Researcher: The lysine that carries the lipoyl group of glycine cleavage system H protein lies in the site considered here for a helical minibinder.

The target sequence is: MALRALASRTVAALRISSRADRFVPIRTFSSKFPEDLKYAKTHEWLKAEGEKGTMGLTSFAVEELGDVVYVELPDVGSKYESGESICTVESVKASSSVYAPAGGEVLEVNESLKDAPERLNKEPYGEWLVKLKLANAKDLDSLLDAHAYHAVTKKEKH

The starting binder is: SSPEERALDRDEQRGLAKLERMMGKVRQEFAENPEMTREEFDELMRNLGKVRARVHEVYERKLARRRRRLRAQ

This is the structural model for those sequences.
């Protein structure tokens, strides 16, 4: 991808012309955001499976970040509370903290992102960041489903 | 050095190498693209420089943490 497109990021905010993909049938099963995930307003997703949770960044978050060049992943065995900064993602445009959508102990980190952090841009829902042993199921109560998260992203795009 | 320390060093080297390649691409774009302003070039290089400093800082912090855990054992 040309670096010129990165340098002209403000031009990407001009949403004047194309309407080719604006029509999406409402009654289809398609959602911009996977429906089997929970979401934080700070743009993290969580897939909870029993006592384990897998977390990552949404497609919305990675689009706003631009080309990711580095990811700081936590140490395995470290413990975090819900809402605590657990990762940092660096792009050519910005640095962003990633907040734990639920508290827990780090079981595993996605090592592939050390070699190819740009995979986060290409596959935000396939390239997870951290797997957690969840400390408190009540943390999930404050997370959004895909529909509610979609509403959040619409307000921020305006 | 230990396998963990060598892994941390490789992580830093990979991150730094990727950043150097990206900075080179930004320099080439500035030299070849008349639409890229000096202000845009300076901002991109500044941001990449901060990331480079962060890569080293992360390495140093993780190395120090690893050494403390070894002493506690």
């Amino acid at each position: 991808m040309a670096l010129r497109a990165l340098a002209s990021r403000t031009v990407a905010a001009l949403r004047i012309s194309s309407r080719a993909d604006r029509f999406v049938p409402i009654r289809t099963f398609s959602s911009k955001f996977p429906e089997d995930l929970k979401y934080a307003k700070t743009h993290e997703w969580l897939k909870a499976e029993g006592e384990k949770g897998t977390m990552g960044l949404t497609s919305f978050a990675v689009e706003e970040l631009g080309d990711v060049v580095y990811v700081e992943l936590p140490d395995v065995g470290s413990k975090y509370e819900s809402g605590e900064s657990i990762c940092t993602v660096e792009s050519v445009k910005a640095s962003s903290s990633v907040y734990a959508p639920a508290g827990g102990e780090v079981l595993e980190v996605n090592e592939s992102l050390k070699d190819a952090p740009e995979r986060l841009n290409k596959e935000p829902y396939g390239e997870w960041l951290v797997k957690l042993k969840l400390a408190n199921a009540k943390d999930l109560d404050s997370l959004l489903d895909a529909h509610a998260y979609h509403a959040v992203t619409k307000k921020e795009k305006h | 050095s230990s396998p963990e320390e060598r892994a941390l060093d490789r992580d830093e080297q990979r991150g730094l190498a990727k950043l150097e390649r990206m900075m080179g691409k930004v320099r080439q774009e500035f030299a070849e693209n008349p639409e890229m302003t000096r202000e845009e070039f300076d901002e991109l290089m500044r941001n990449l420089g901060k990331v480079r400093a962060r890569v080293h800082e992360v390495y140093e912090r993780k190395l120090a943490r690893r050494r403390r855990r070894l002493r506690a054992q």

What kind of evidence is there for its variants?

Modeller: All structures and effects are computed, with none measured by experiment. Each trial mutates the best design so far and is compared with it. Initially that is the starting binder, which has no reliable placement on the target.

Researcher: What do L44V/N47V do in the binder's second helix?

Modeller: Their predicted effect is negative. Valine generally suits helices poorly, but with neither design reliably placed, no contacts can explain the result.

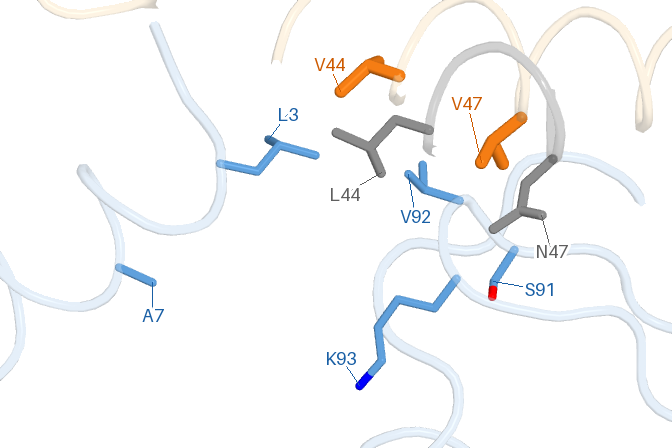
Binder mutations L44V/N47V with target S91, V92 and K93, showing old side chains in gray, new ones in orange and target residues in blue. Here and below, any dashes link polar atoms that lie close in one sampled model; the text follows the consensus of the predictions, so the two can differ.

Researcher: And V55R/R65K, on the same helix?

Modeller: The predicted effect is negative here too. The binder's position remains uncertain, and neither mutation can be singled out.

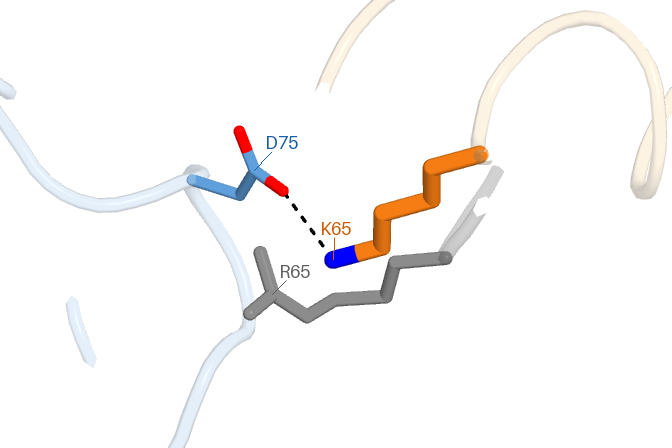
Binder mutation R65K with target D75.

Researcher: What about L19V/R65K, which involves both helices?

Modeller: This pair has a strongly positive predicted effect and is carried forward. A well-defined complex appears, where binder V19 grazes target V69 and binder K65 forms a salt bridge with target D75. The smaller valine may let the helices settle against the target, although neither mutation is tested alone.

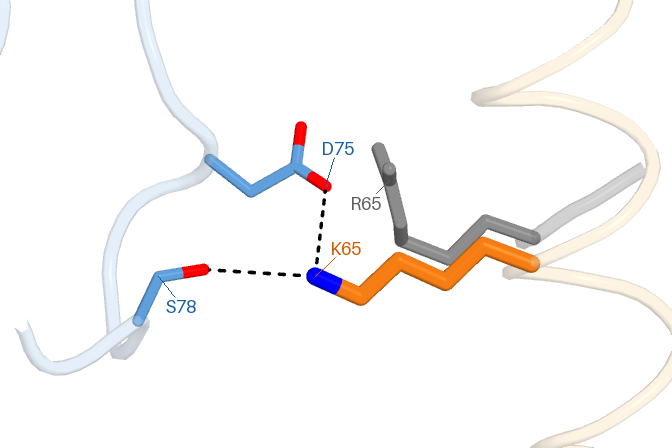
Binder mutation R65K with target D75 and S78.

Researcher: How do N47W/R54E fare in the second helix?

Modeller: The predicted effect is strongly negative, and the placement becomes uncertain. Before mutation, binder N47 hydrogen-bonds to the backbone of target V92 and K93, while binder R54 forms salt bridges with target E72 and E90 and rests against T88 and E90. Glutamate probably repels those acids, and tryptophan may be too bulky for the loop.

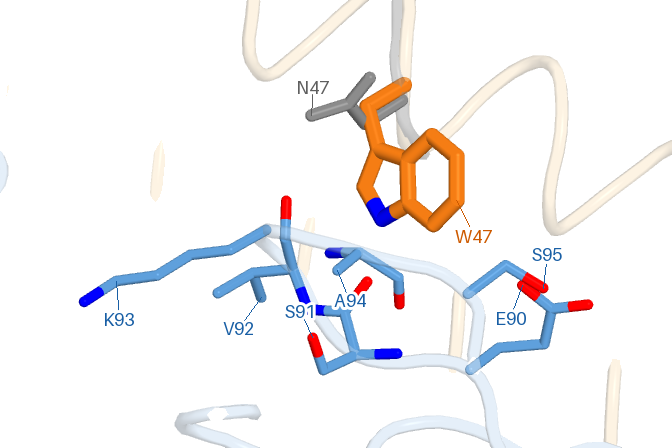
Binder mutation N47W, overlaid on the earlier pose, with target S91, V92 and K93.

Researcher: What happens with D11E/E43G?

Modeller: They have a negative predicted effect. D11, in the binder's first helix, lies against target K114 in a salt bridge, whereas the longer glutamate only brushes it. Binder position 43 has no lasting contact either way, though glycine may loosen the second helix. The binder also shifts, and its K62 loses hold of target L73 and D75 and approaches the like-charged K114.

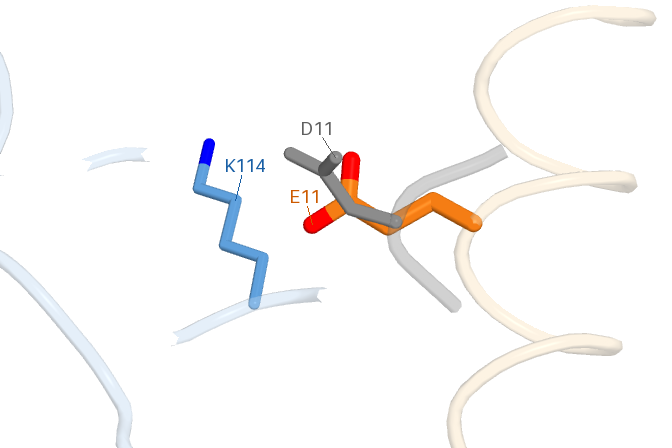
Binder mutation D11E with target K114.

Researcher: And V19M/K62R, one in each helix?

Modeller: Their predicted effect is strongly negative, leaving no dependable placement. Binder K62 ordinarily hydrogen-bonds to the backbone of target L73 and pairs with target D75. Arginine could alter that geometry, while methionine may crowd the spot where binder V19 meets target V69.

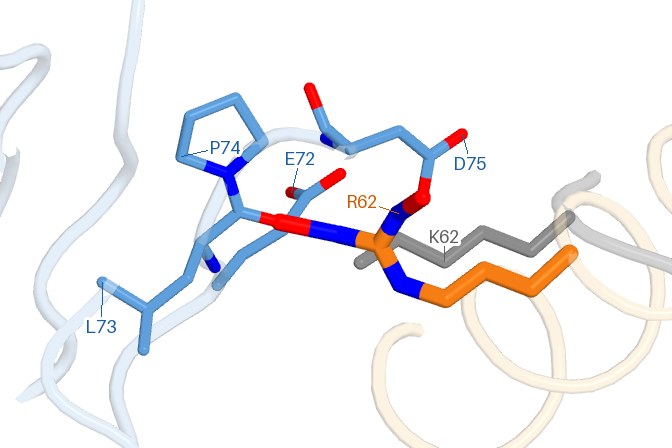
Binder mutation K62R with target L73, P74 and D75.

Researcher: What comes of N47L/V58M in the second helix?

Modeller: A large negative effect is predicted, and the complex is no longer well defined. Leucine's side chain cannot reproduce binder N47's hydrogen bonds to the target backbone. Methionine may also fit poorly where the compact binder V58 sits against target E72.

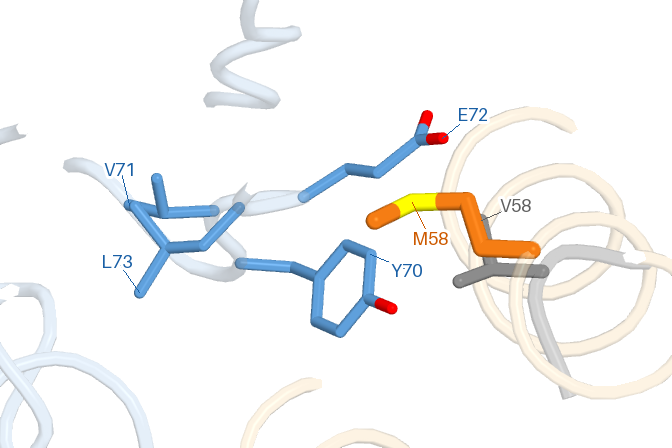
Binder mutation V58M, overlaid on the earlier pose, with target Y70 and E72.

Researcher: What about D11T/K65G?

Modeller: The predicted effect is strongly negative. Binder T11 still touches target K114 but has no charge to pair with it, and binder G65 gives up the salt bridge to target D75. The binder moves, bringing its K18 against target V69, which apparently does not make up for the lost charge pairs.

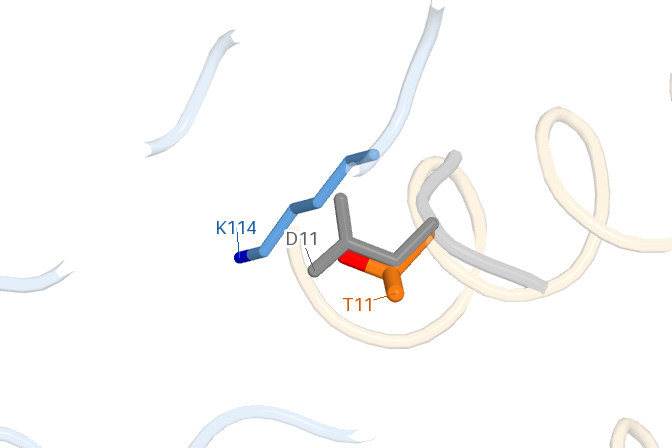
Binder mutation D11T with target K114.

Researcher: What does K62L do alone?

Modeller: It has a strongly negative predicted effect, with no trustworthy placement. Leucine's side chain can neither donate a hydrogen bond to target L73 nor pair with target D75, which suggests that these polar contacts help anchor the second helix.

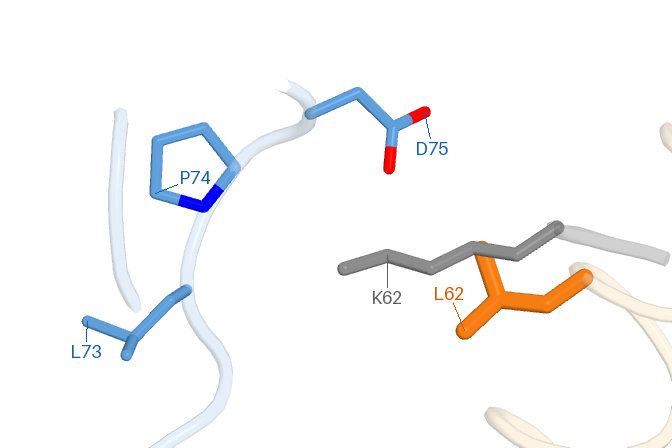
Binder mutation K62L with target L73, P74 and D75.

Researcher: How about R14K/E39K?

Modeller: The predicted effect is negative. In the first helix, binder R14 lies against target K114 and D115; lysine keeps the salt bridge to D115 but loses the K114 contact. Binder position 39, in the second helix, has no regular partner before or after. The binder shifts and its L48 leaves target V92, so reduced packing may be the cost.

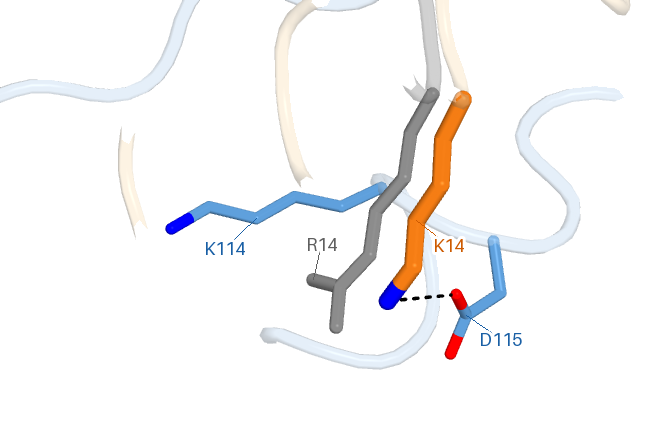
Binder mutation R14K with target K114 and D115.

Researcher: And D11P/R61M?

Modeller: Together they have a strongly negative predicted effect, and the placement is unresolved. They remove the charges pairing binder D11 with target K114 and binder R61 with target E72. Proline may also distort the first helix.

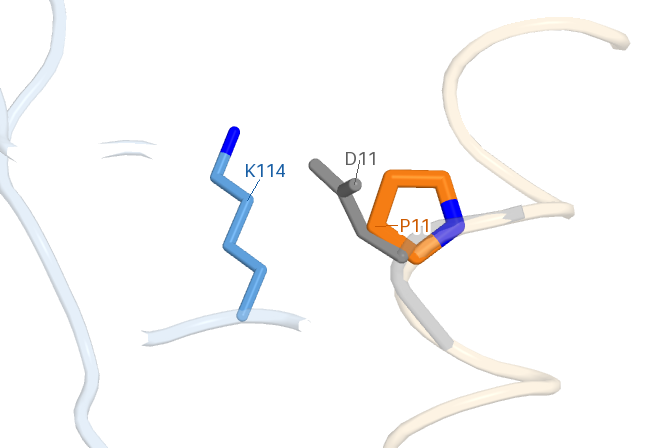
Binder mutation D11P, overlaid on the earlier pose, with target K114.

Researcher: What does K62R do by itself?

Modeller: Its predicted effect is negative. Arginine keeps both the hydrogen bond to target L73 and the salt bridge to target D75, so the contacts do not explain the decline. The larger drop with V19M/K62R suggests that methionine adds a penalty in that pair.

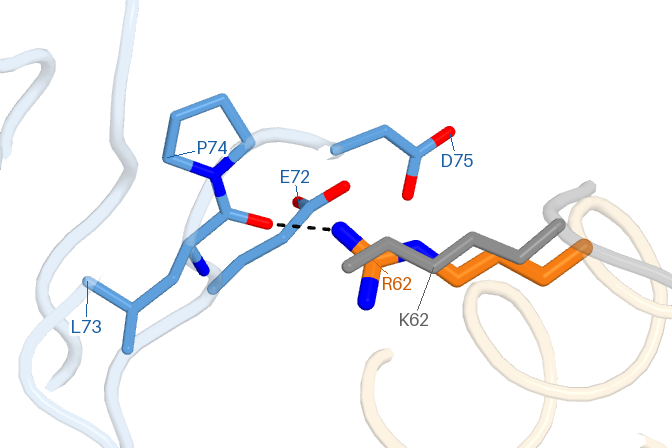
Binder mutation K62R with target E72, L73 and D75.

Researcher: What follows from K18V/V55S, one in each helix?

Modeller: A negative effect is predicted. Binder V18 keeps the contact with target P117 and adds V69 and D115, but loses lysine's salt bridge to target E118. Binder S55 still meets target Y70, though serine offers the ring less nonpolar surface. The binder shifts and gains other contacts, but its D11 ends up near target E111, where the like charges may repel.

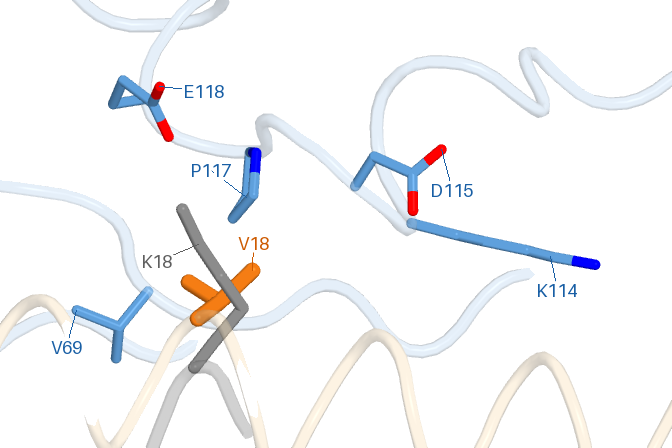
Binder mutation K18V with target V69, D115, P117 and E118.

Researcher: And R61N alone, in the second helix?

Modeller: The predicted effect is strongly negative. The short, neutral asparagine loses the salt bridge to target E72. Binder Y59 gains contact with target Y70, but the charge pair appears to matter much more.

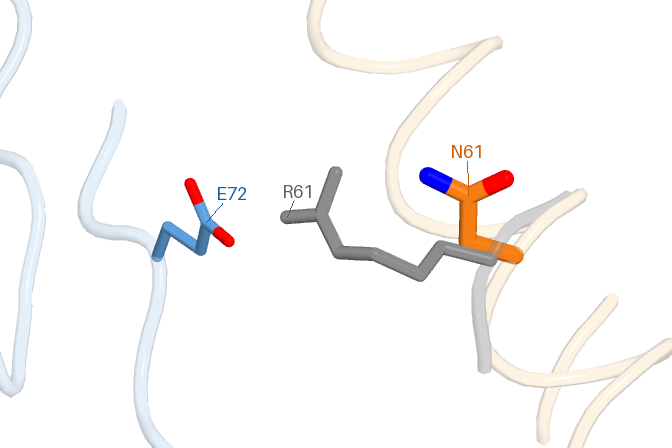
Binder mutation R61N with target E72.

Researcher: How do T37M/V51K fare?

Modeller: Their predicted effect is strongly negative, and the binder has no clear placement. T37 is in the binder's loop, without a steady partner, while V51 in its second helix sits against target E90. Lysine might seem to suit that acid, but may be too long for the space. The trial does not separate the two mutations.

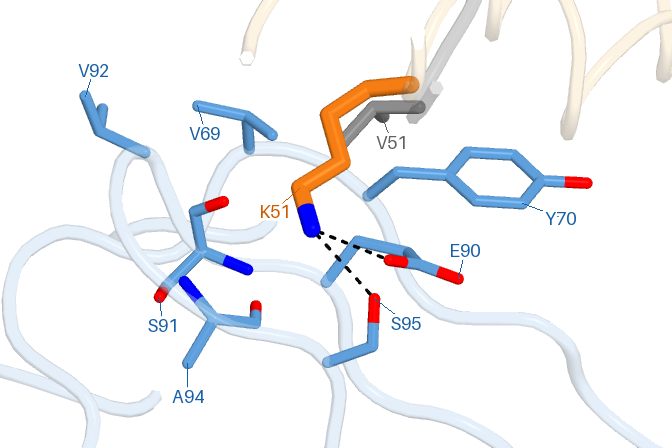
Binder mutation V51K with target V69, Y70, E90 and V92.

Researcher: What about D9E/R66A, one in each helix?

Modeller: The predicted effect is positive, and both are kept. Neither position touches the target consistently before or after, so contacts offer no explanation. Glutamate and alanine both favor helices, which might help the binder hold its shape.

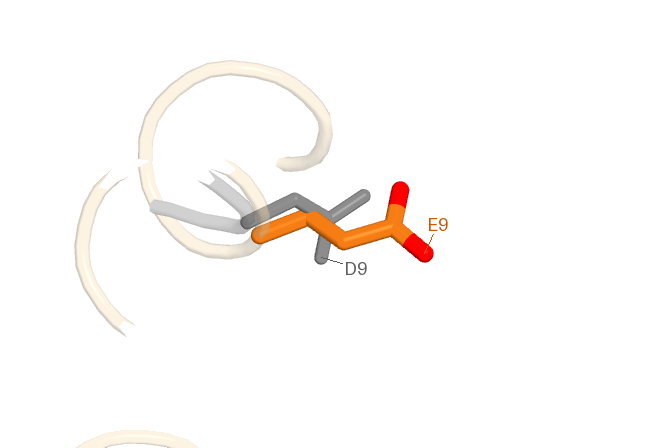
Binder mutation D9E, with no target residue near enough to draw.

Researcher: And K18N, in the first helix?

Modeller: It has a positive predicted effect and is retained. In the design carrying D9E/R66A, binder K18 rests on target P117 and hydrogen-bonds to the backbone of target D115. Asparagine preserves both contacts and also bonds to the backbone of target K114, while binder R14 gains packing against that residue. A short amide seems well matched to this stretch of backbone.

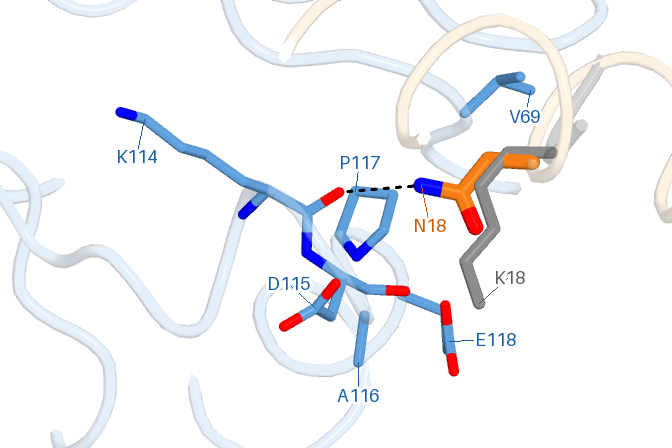
Binder mutation K18N with target K114, D115 and P117.

Researcher: Which design comes out best overall?

Modeller: The one carrying D9E/K18N/L19V/R65K/R66A. Relative to the start, the predicted effect is strongly positive, and the interface is modelled with confidence.

Its sequence is: SSPEERALERDEQRGLANVERMMGKVRQEFAENPEMTREEFDELMRNLGKVRARVHEVYERKLAKARRRLRAQ

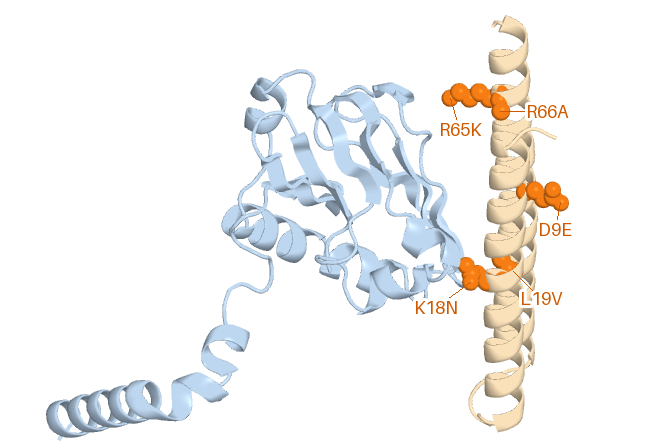
The whole final complex, with the target pale blue, the binder pale orange and side chains that differ from the start as orange spheres.

Researcher: What does this target want from a binder?

Modeller: The predictions favor positive side chains along the second helix, facing the target's acids. Binder R54 and R61 pair with target E72, and binder K62 and K65 with target D75. Single mutations give the clearest support to R61 and K62, with lysine preferred even over arginine at 62.

Beside those charges, the model has nonpolar packing. Binder V19, M22, L44 and L48 cover the patch formed by target V69 and V92, while the compact binder V51, V55 and V58 meet target E90, Y70 and E72, respectively. These positions are not tested individually.

Exposed target backbone appears to suit asparagine, with binder N18 bonding to target K114 and D115, and binder N47 to target V92. On the first helix, the acidic D11 and basic R14 complement target K114 and D115.

The predictions favor keeping those charge pairs and backbone bonds intact. With less certainty, since the evidence comes from paired mutations, they also argue against long side chains in place of the interface valines, and against glycine or proline within the helices.